# Designing a nanobody against a phage tail assembly protein

The target is a phage tail assembly protein from Acetobacteraceae, possibly a single domain of it: MTHGPSDSDLMVVLDSSPNDCEIVREKSGEMLIRLDPPINGETHLTLKEPTVYQVKQAADVIGQRASSESVYDSQISLVSLVAGCSSELVNQMPTRKLDEAVAYVCSFEDNARRDMMDPDALDKIDLSLEKIIVFPKQIEGGGRSFSEMKLREPEVKERRRFKAAESGGSMSSIMRGEIQLVQDVSGWHPAAIMRMPISKFAEASDYLTGFFLGGQKTGKASPSI

The starting nanobody, numbered sequentially along its chain, is: QVQLVESGGGLVQAGGSLRLSCAASERTFRYSNLGWFRQAPGKEREFVAAISWISDSADYADSVKGRFTISRDNNKNTISLQMNSLKPEDTAVYYCAAGKSFMSLLLYKGIDHWGQGTQVTVSS

Backbone model:
């Protein structure tokens, strides 16, 4: 009189064990997150590099002040926008799967941004007279197509407008400042900037704001204020 | 390796004040996005305050605004968190952190540079 599970039942349990979000990354940089059991009939979410628009929307959700609630709402908004699913579906995800999803989508900007905690960071600042960022897939905006972004050192007027735009200190205002600066220097239509991959935008913003660090390479200081 | 080192934690009476400091080994500290986070026992680590290297303005969690002030001292290569009107619910380990993007810092993701933490205990 044994009521223990069969070997087959045990193998089913082992197969249905919750997997982490370690789904094999696609060759194109997409991540599949398995939903087991399914949520609202969905068995997977597909995550890819966010656009500037998607990150800006998530930044706006944080609003005037960060809080535990607005941070969760921002995370849910970002993942739902990137995955093309409802925020309610994302809100039902296991906590650790949301954490891994957010970490993945945030990694695109983080990997493209310079690391100022790197001891060699100031030596690596790109102060070239011109930077060209190439877009393998054209970016559409304002009835135009854009395949490259040409950047140069910002003018004083452009730096002042950047400072005015980001003066609120919130995530939303900082990103508004960066968008303004990229728009001012590149001459791109704002809709095209909003459709950029976030990593390309981070590359552009870091080049432009690098001039705000001034000639501090190799220990030489210059007045930057 | 770059290190963030917190100091200034301790035991304090409710209504009291503490000042936390975070020092970095790198002179590029002034060009980093920096923040304070805290974790109470049995709770998730939560955002407290941040300051962007681009902006001198700061952002605060709702629970601490008006009581806590983050500040940057580029001459000493430090940031500080002045904590006034402390409450028992402020009891936590406080962490200094640096992030490459301000968004990731606020979302508490992808942060590669954490301090070891300093305990703050507020007695009633």
């Amino acid at each position: 009189m044994t009521h223990g599970p069969s070997d087959s039942d045990l193998m089913v349990v082992l197969d249905s064990s919750p997997n982490d979000c370690e789904i094999v990354r696609e060759k194109s940089g997409e991540m599949l997150i398995r939903l087991d059991p399914p949520i609202n009939g969905e068995t997977h979410l597909t995550l890819k590099e966010p656009t500037v628009y998607q990150v800006k929307q998530a930044a706006d959700v944080i609003g005037q002040r960060a809080s535990s609630e607005s941070v969760y709402d921002s995370q849910i908004s970002l993942v739902s926008l990137v995955a093309g699913c409802s925020s309610e579906l994302v809100n039902q995800m296991p906590t650790r799967k949301l954490d891994e999803a957010v970490a993945y989508v945030c990694s695109f900007e983080d990997n493209a941004r310079r690391d100022m905690m790197d001891p060699d960071a100031l030596d690596k600042i790109d102060l070239s007279l011109e930077k060209i960022i190439v877009f393998p897939k054209q970016i559409e905006g304002g009835g135009r197509s854009f395949s490259e972004m040409k950047l140069r050192e910002p003018e004083v007027k452009e730096r002042r407008r950047f400072k005015a735009a980001e003066s609120g200190g919130s995530m939303s205002s900082i990103m508004r400042g960066e968008i303004q600066l990229v728009q001012d220097v590149s001459g791109w239509h704002p809709a095209a900037i909003m459709r950029m991959p976030i990593s390309k935008f981070a590359e552009a913003s870091d080049y432009l704001t690098g001039f705000f660090l001034g000639g501090q390479k190799t220990g030489k200081a210059s007045p930057s204020i | 390796q770059v290190q963030l080192v917190e100091s200034g934690g301790g035991l304090v009476q409710a209504g009291g004040s503490l000042r936390l400091s975070c020092a970095a080994s790198e002179r590029t500290f002034r060009y980093s996005n920096l923040g304070w986070f805290r974790q109470a026992p049995g709770k998730e680590r939560e955002f407290v305050a941040a300051i962007s290297w681009i902006s001198d303005s700061a952002d605060y969690a709702d629970s601490v605004k008006g009581r806590f002030t983050i500040s940057r001292d580029n001459n000493k290569n430090t940031i500080s968190l002045q904590m006034n009107s402390l409450k028992p619910e402020d009891t936590a380990v406080y962490y200094c952190a640096a992030g490459k993007s301000f968004m990731s810092l606020l979302l508490y993701k992808g942060i590669d540079h954490w301090g070891q933490g300093t305990q703050v205990t507020v007695s009633s």

All structures and binding effects here come from computation, not experiment.

## The CDR3 loop

What does F102M+L107F do to the starting design?

The pair is predicted to be advantageous. Where binder Leu107 offered a backbone hydrogen bond to target Gln75, phenylalanine lies against target Val71, Ser74, Gln75, Val102 and Cys106. Binder Met102 keeps target Met171 but loses Ile174. The ring's broad, largely nonpolar contact is the likelier benefit, though neither mutation is tested alone. This design becomes the template, the best so far, on which further trials build.

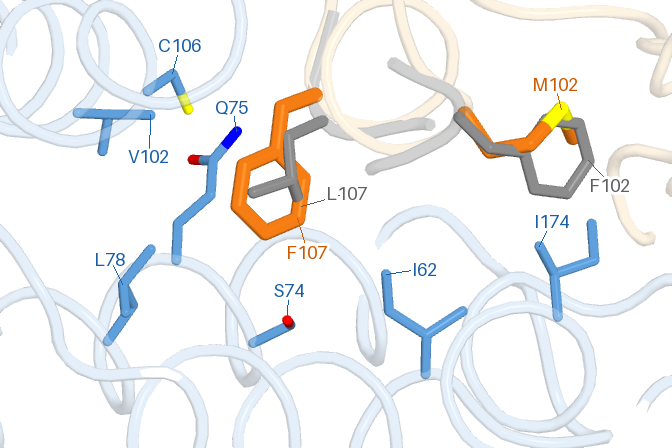
L107F and F102M near target Ser74, Gln75, Val102, Cys106 and Ile174, with old side chains gray, new ones orange and target residues blue. In every panel, a dashed line is a polar contact in that particular model; the discussion ignores those that don't recur across predictions.

How does the template respond to M102R+M103W?

The change is predicted to be severely damaging. Binder Arg102 forms a salt bridge with target Glu178 but sits near the like-charged Arg113. Binder Trp103 hydrogen-bonds to target Glu109 and reaches Ala58, Ala59 and Ile62, while giving up Leu78. CDR1 and CDR2 lose contacts too, so the extra bulk may unseat the binder.

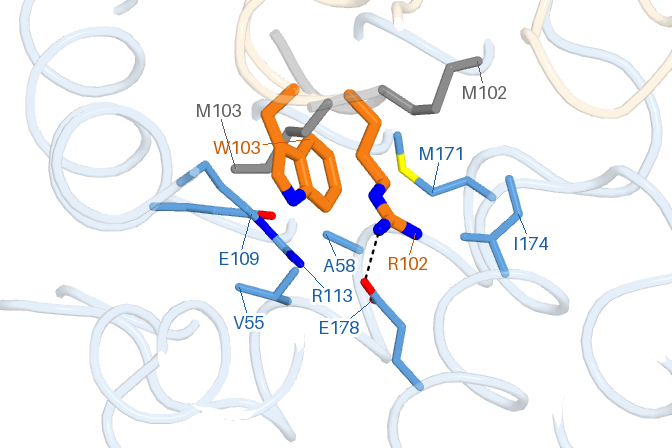
M103W and M102R with target Val55, Glu109, Arg113, Met171 and Glu178.

## CDR1 and the other loops

What follows from F29W+S55L?

These mutations are predicted to be tolerated, without a gain, so the template stays. In CDR2, binder Leu55 settles against target Phe162, Glu166 and Ile174, where serine made little contact. In CDR1, Trp29 only grazes the target Met117 that phenylalanine rested on. The effects may cancel.

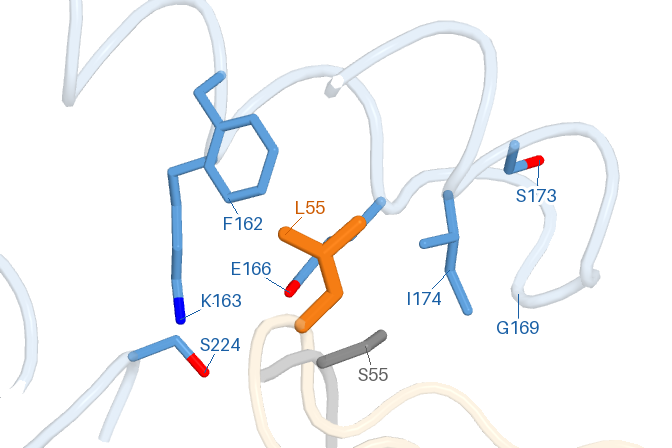
S55L with target Phe162, Glu166 and Ile174.

How does T28I+M103W fare?

This combination is predicted to be damaging. Binder Thr28 hydrogen-bonded to the backbone of target Met116 and touched Leu122, whereas isoleucine has no hydroxyl and contacts Met117 instead. Binder Trp103 again bonds to target Glu109 and loses Leu78. Its presence in both setbacks suggests that tryptophan is too large here.

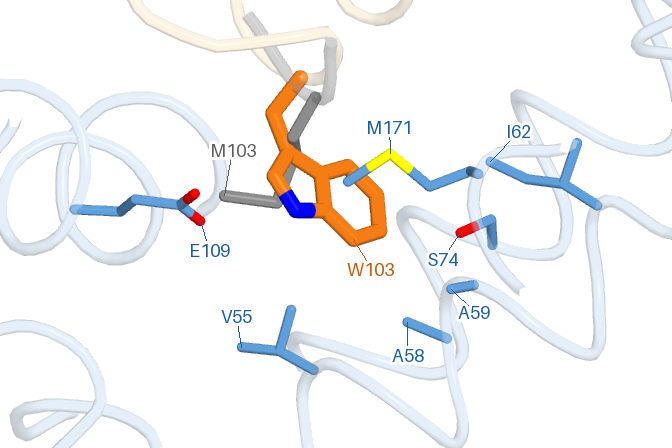
M103W with target Val55, Ala58, Ala59, Glu109 and Met171.

What is the effect of Y31D+S101H?

The trial is predicted to be damaging. Binder Tyr31 spans target Met116, Leu122, Leu213 and Gln216, but aspartate retains only Met116 and Leu213, placing a charge beside nonpolar groups. In CDR3, His101 preserves serine's hydrogen bond to target Asp110 and adds contact with Arg113. The lost ring may be the cost, though histidine could contribute.

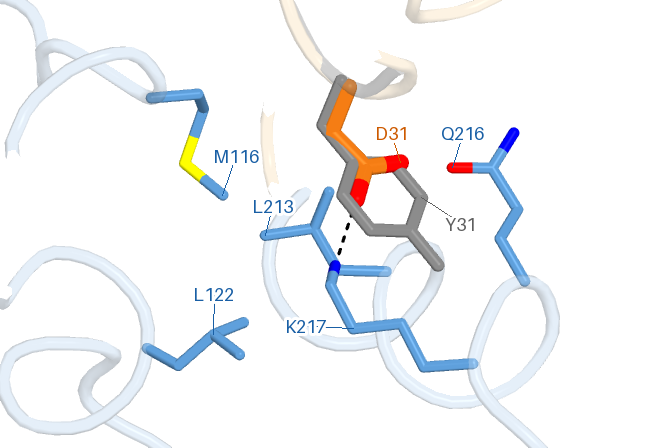
Y31D with target Met116, Leu122, Leu213 and Gln216.

What happens with R30S+M103L+K109V?

Together they are predicted to be advantageous, and all join the template. Binder Arg30 only skimmed target Gln216, and serine makes no lasting contact. Binder Leu103 keeps target Cys106 and Met171 but releases Val55 and Leu78. Binder Val109 trades lysine's salt bridge to target Asp99 for a seat on Ala103 and Cys106. Compact nonpolar side chains may suit this helix face, but the credit cannot be divided.

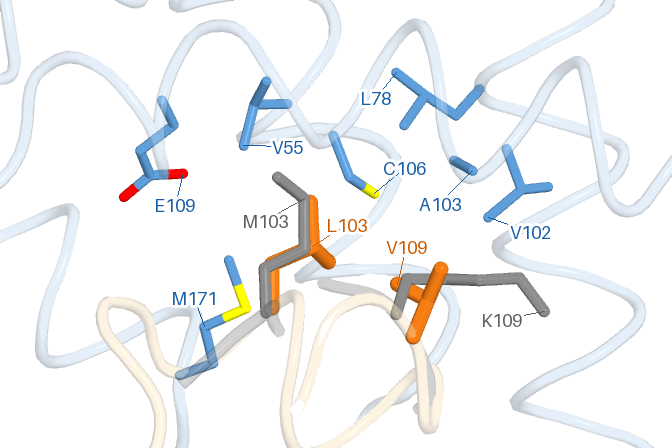
M103L and K109V with target Val102, Ala103, Cys106 and Met171.

## Around binder positions 104 and 106

What does S55Q+D56A+L106F bring?

The set is predicted to be damaging. Binder Ser55 hydrogen-bonds to target Glu166 in this template, but neither Gln55 nor Ala56 holds a steady contact. Binder Phe106 keeps leucine's partners, target Ile62 and Met171, and adds Ala66. Since that packing survives, the CDR2 mutations seem the likelier cause.

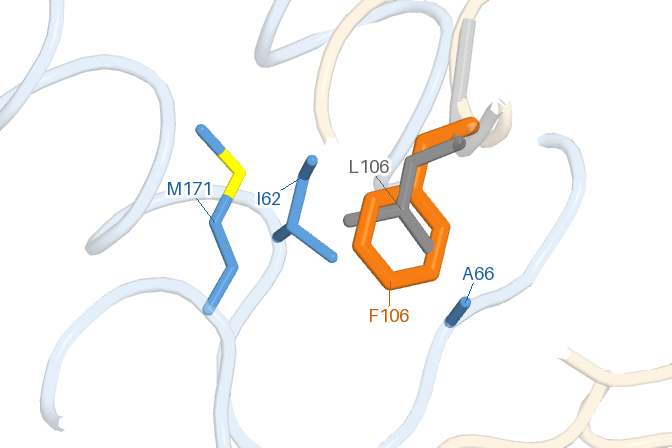
L106F with target Ile62, Ala66 and Met171.

How does S104A+L106P compare with the template?

It is predicted to be strongly damaging. Alanine removes the hydroxyl through which binder Ser104 bonds to target Asp110, and binder Ser101 loses its bond to the same residue. Binder Pro106 still touches target Ile62 and Met171, although proline restricts the backbone. Leaving the acidic side chain without these partners is plausibly costly.

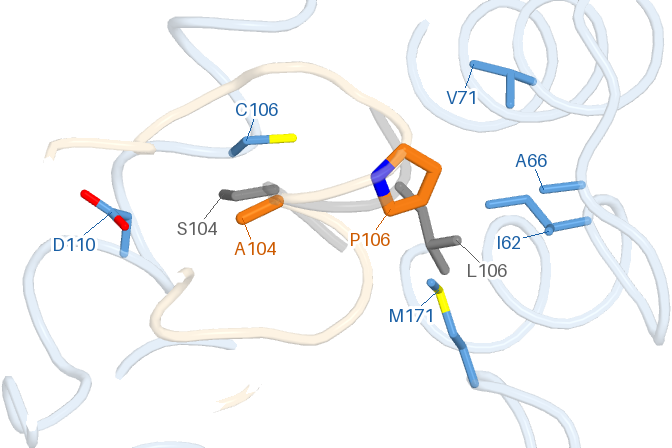
L106P and S104A with target Ile62, Asp110 and Met171.

And what about Y31R+L106P?

This pairing is predicted to be tolerated, leaving the template unchanged. Binder Arg31 contacts target Gln216 instead of tyrosine's Leu213. Binder Pro106 keeps target Ile62 but loses Met171, which binder Asn33 and Ala50 now touch. Proline can evidently be accommodated, which points toward S104A as the main problem in the previous trial.

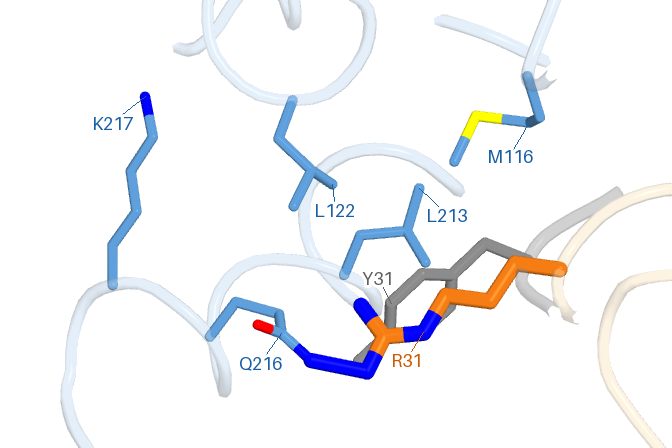
Y31R with target Leu213 and Gln216.

What comes of I54G+S57G+S104F?

The prediction is that they are damaging. Glycine removes binder Ile54's packing against target Phe162 and Thr209, as well as binder Ser57's hydrogen bonds to target Glu166. It may also loosen CDR2. Binder Phe104 lies against target Cys106, Glu109 and Asp110 but cannot replace serine's hydrogen bond. Any of these losses could matter.

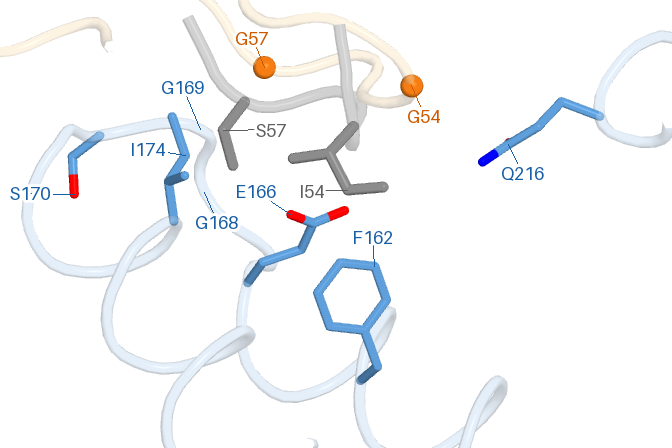
I54G and S57G with target Phe162, Glu166 and Gly169.

Where does L103I+S104V leave the design?

These substitutions are predicted to be damaging. Binder Ile103 retains target Met171 but loses Cys106. Binder Val104 touches target Asp110 without a hydrogen bond, and binder Ser101's bond also disappears. Every replacement of Ser104 has accompanied a setback, suggesting that its hydroxyl matters, although it is never changed alone.

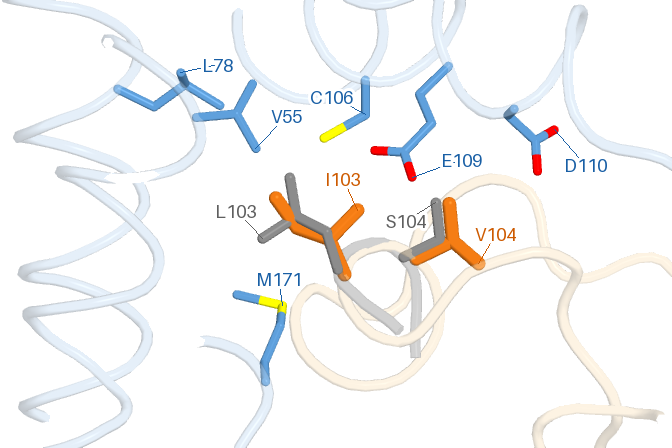
L103I and S104V with target Cys106, Asp110 and Met171.

## CDR1, CDR2 and their surroundings

What difference does S32A+L34I make in CDR1?

The pair is predicted to be advantageous and is carried into the template. Binder position 32 only brushes target Met116 and Met117, before and after, and position 34 has no steady target contact. Binder Tyr31 regains target Met116 and Leu122, but it also did so in the two preceding trials. The contacts therefore do not explain the gain, which might reflect better support for the loop.

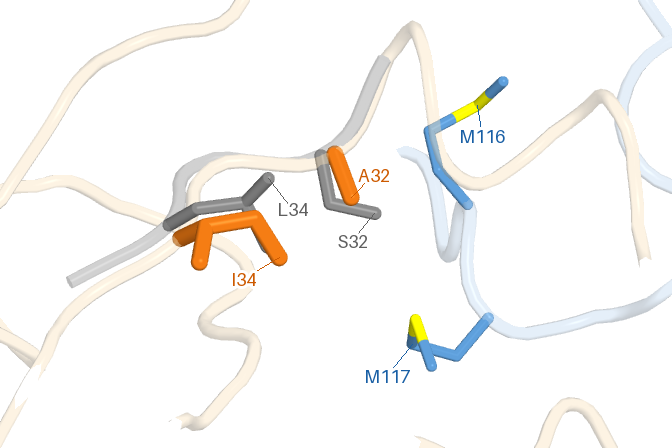
S32A and L34I with target Met116 and Met117.

How does the template take F29L+S52R+A58T?

This trial is predicted to be damaging. Binder Ser52 had little contact, while arginine reaches target Ile174 and forms salt bridges with Glu166 and Glu178. Binder positions 29 and 58 remain marginal. However, binder Ile54 loses its backbone hydrogen bond to target Lys163, and binder Asp59 leaves target Ser170. Arginine may displace its neighbors.

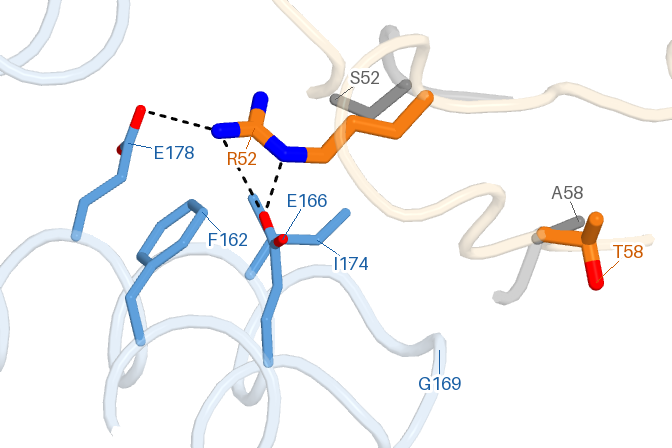
S52R and A58T with target Glu166, Gly169, Ile174 and Glu178.

What results from S52R+I54V?

This too is predicted to be damaging. Binder Arg52 pairs with target Glu178 but approaches the positive Arg113, and binder Asp59 loses target Ser170 and Met171. The shorter binder Val54 keeps target Phe162 and Thr209 while losing Phe212 and the Lys163 bond. Both trials with Arg52 suggest that a salt bridge may not repay disturbed CDR2 contacts.

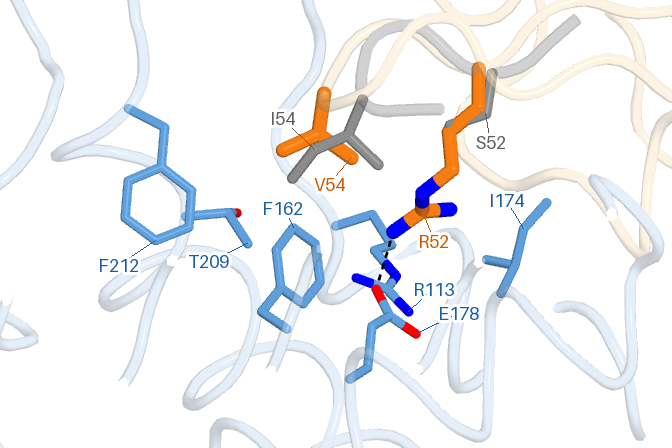
I54V and S52R with target Arg113, Phe162, Glu178, Thr209 and Phe212.

What does R27A+S55T+D56H do?

The combination is predicted to be highly damaging. In CDR1, Ala27 loses arginine's contact with target Leu122. Binder Thr55 touches target Glu166 but lacks serine's hydrogen bond and its Ile174 contact, while His56 makes no lasting contact. Binder Ile54 also loses its bond to target Lys163. Weakening both loops at once may account for the large drop.

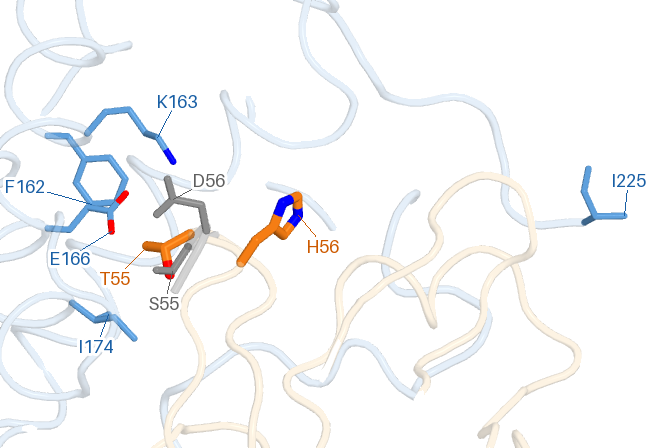
S55T and D56H with target Lys163, Glu166 and Ile174.

How does F29L+L106Y perform?

It is predicted to be tolerated, with no clear gain, and is not kept. Binder Tyr106 retains target Ile62 and Met171 and adds Ala66, as phenylalanine did. Binder Leu29 gains target Met117, but binder Thr28 loses its hold on target Met116. Gains and losses may balance.

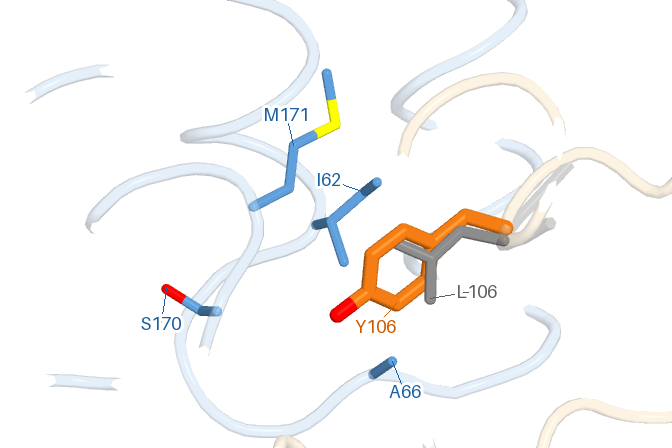
L106Y with target Ile62, Ala66 and Met171.

## What the target wants from a binder

The best design carries R30S+S32A+L34I+F102M+M103L+L107F+K109V and is predicted to be far better than the start: QVQLVESGGGLVQAGGSLRLSCAASERTFSYANIGWFRQAPGKEREFVAAISWISDSADYADSVKGRFTISRDNNKNTISLQMNSLKPEDTAVYYCAAGKSMLSLLFYVGIDHWGQGTQVTVSS

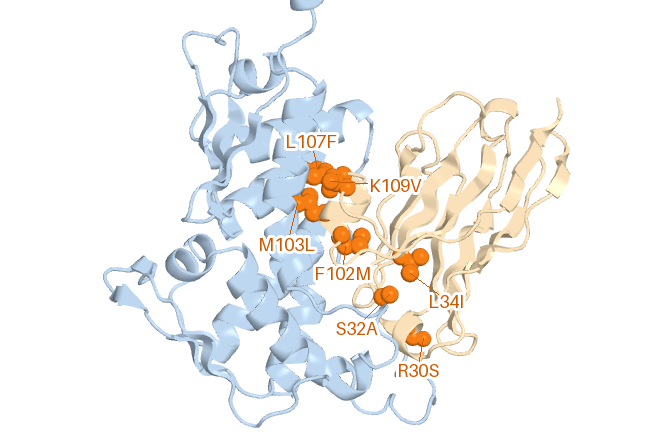
The final complex, with the target pale blue, the binder pale orange and side chains that differ from the start as orange spheres.

Because mutations were always combined, preferences at single positions are inferences. In CDR3, the predictions favor nonpolar side chains: binder Phe107 against target Val71, Val102 and Cys106, binder Val109 on target Ala103 and Cys106, and binder Met102 and Leu103 on target Met171. Among these, the small hydroxyl-bearing Ser101 and Ser104 supply hydrogen bonds to target Asp110. Binder position 106, beside target Ile62, appears more permissive, accepting leucine, proline or tyrosine.

In CDR2, they favor binder Ile54 against target Phe162, Thr209 and Phe212, with its backbone bonded to Lys163. Binder Ser55 bonds to target Glu166, although leucine there was tolerated in an earlier template. In CDR1, they favor retaining Arg27, Thr28 and Tyr31 around target Met116 and Leu122, with arginine a tolerated alternative at 31, and keeping Ala32 with Ile34 behind them.

The predictions argue against tryptophan at binder position 103, arginine at 52 or 102, aspartate at 31, a smaller side chain at 54, and losing the hydroxyl at 104. Overall, they favor well-fitted nonpolar contacts and intact hydrogen bonds over added salt bridges.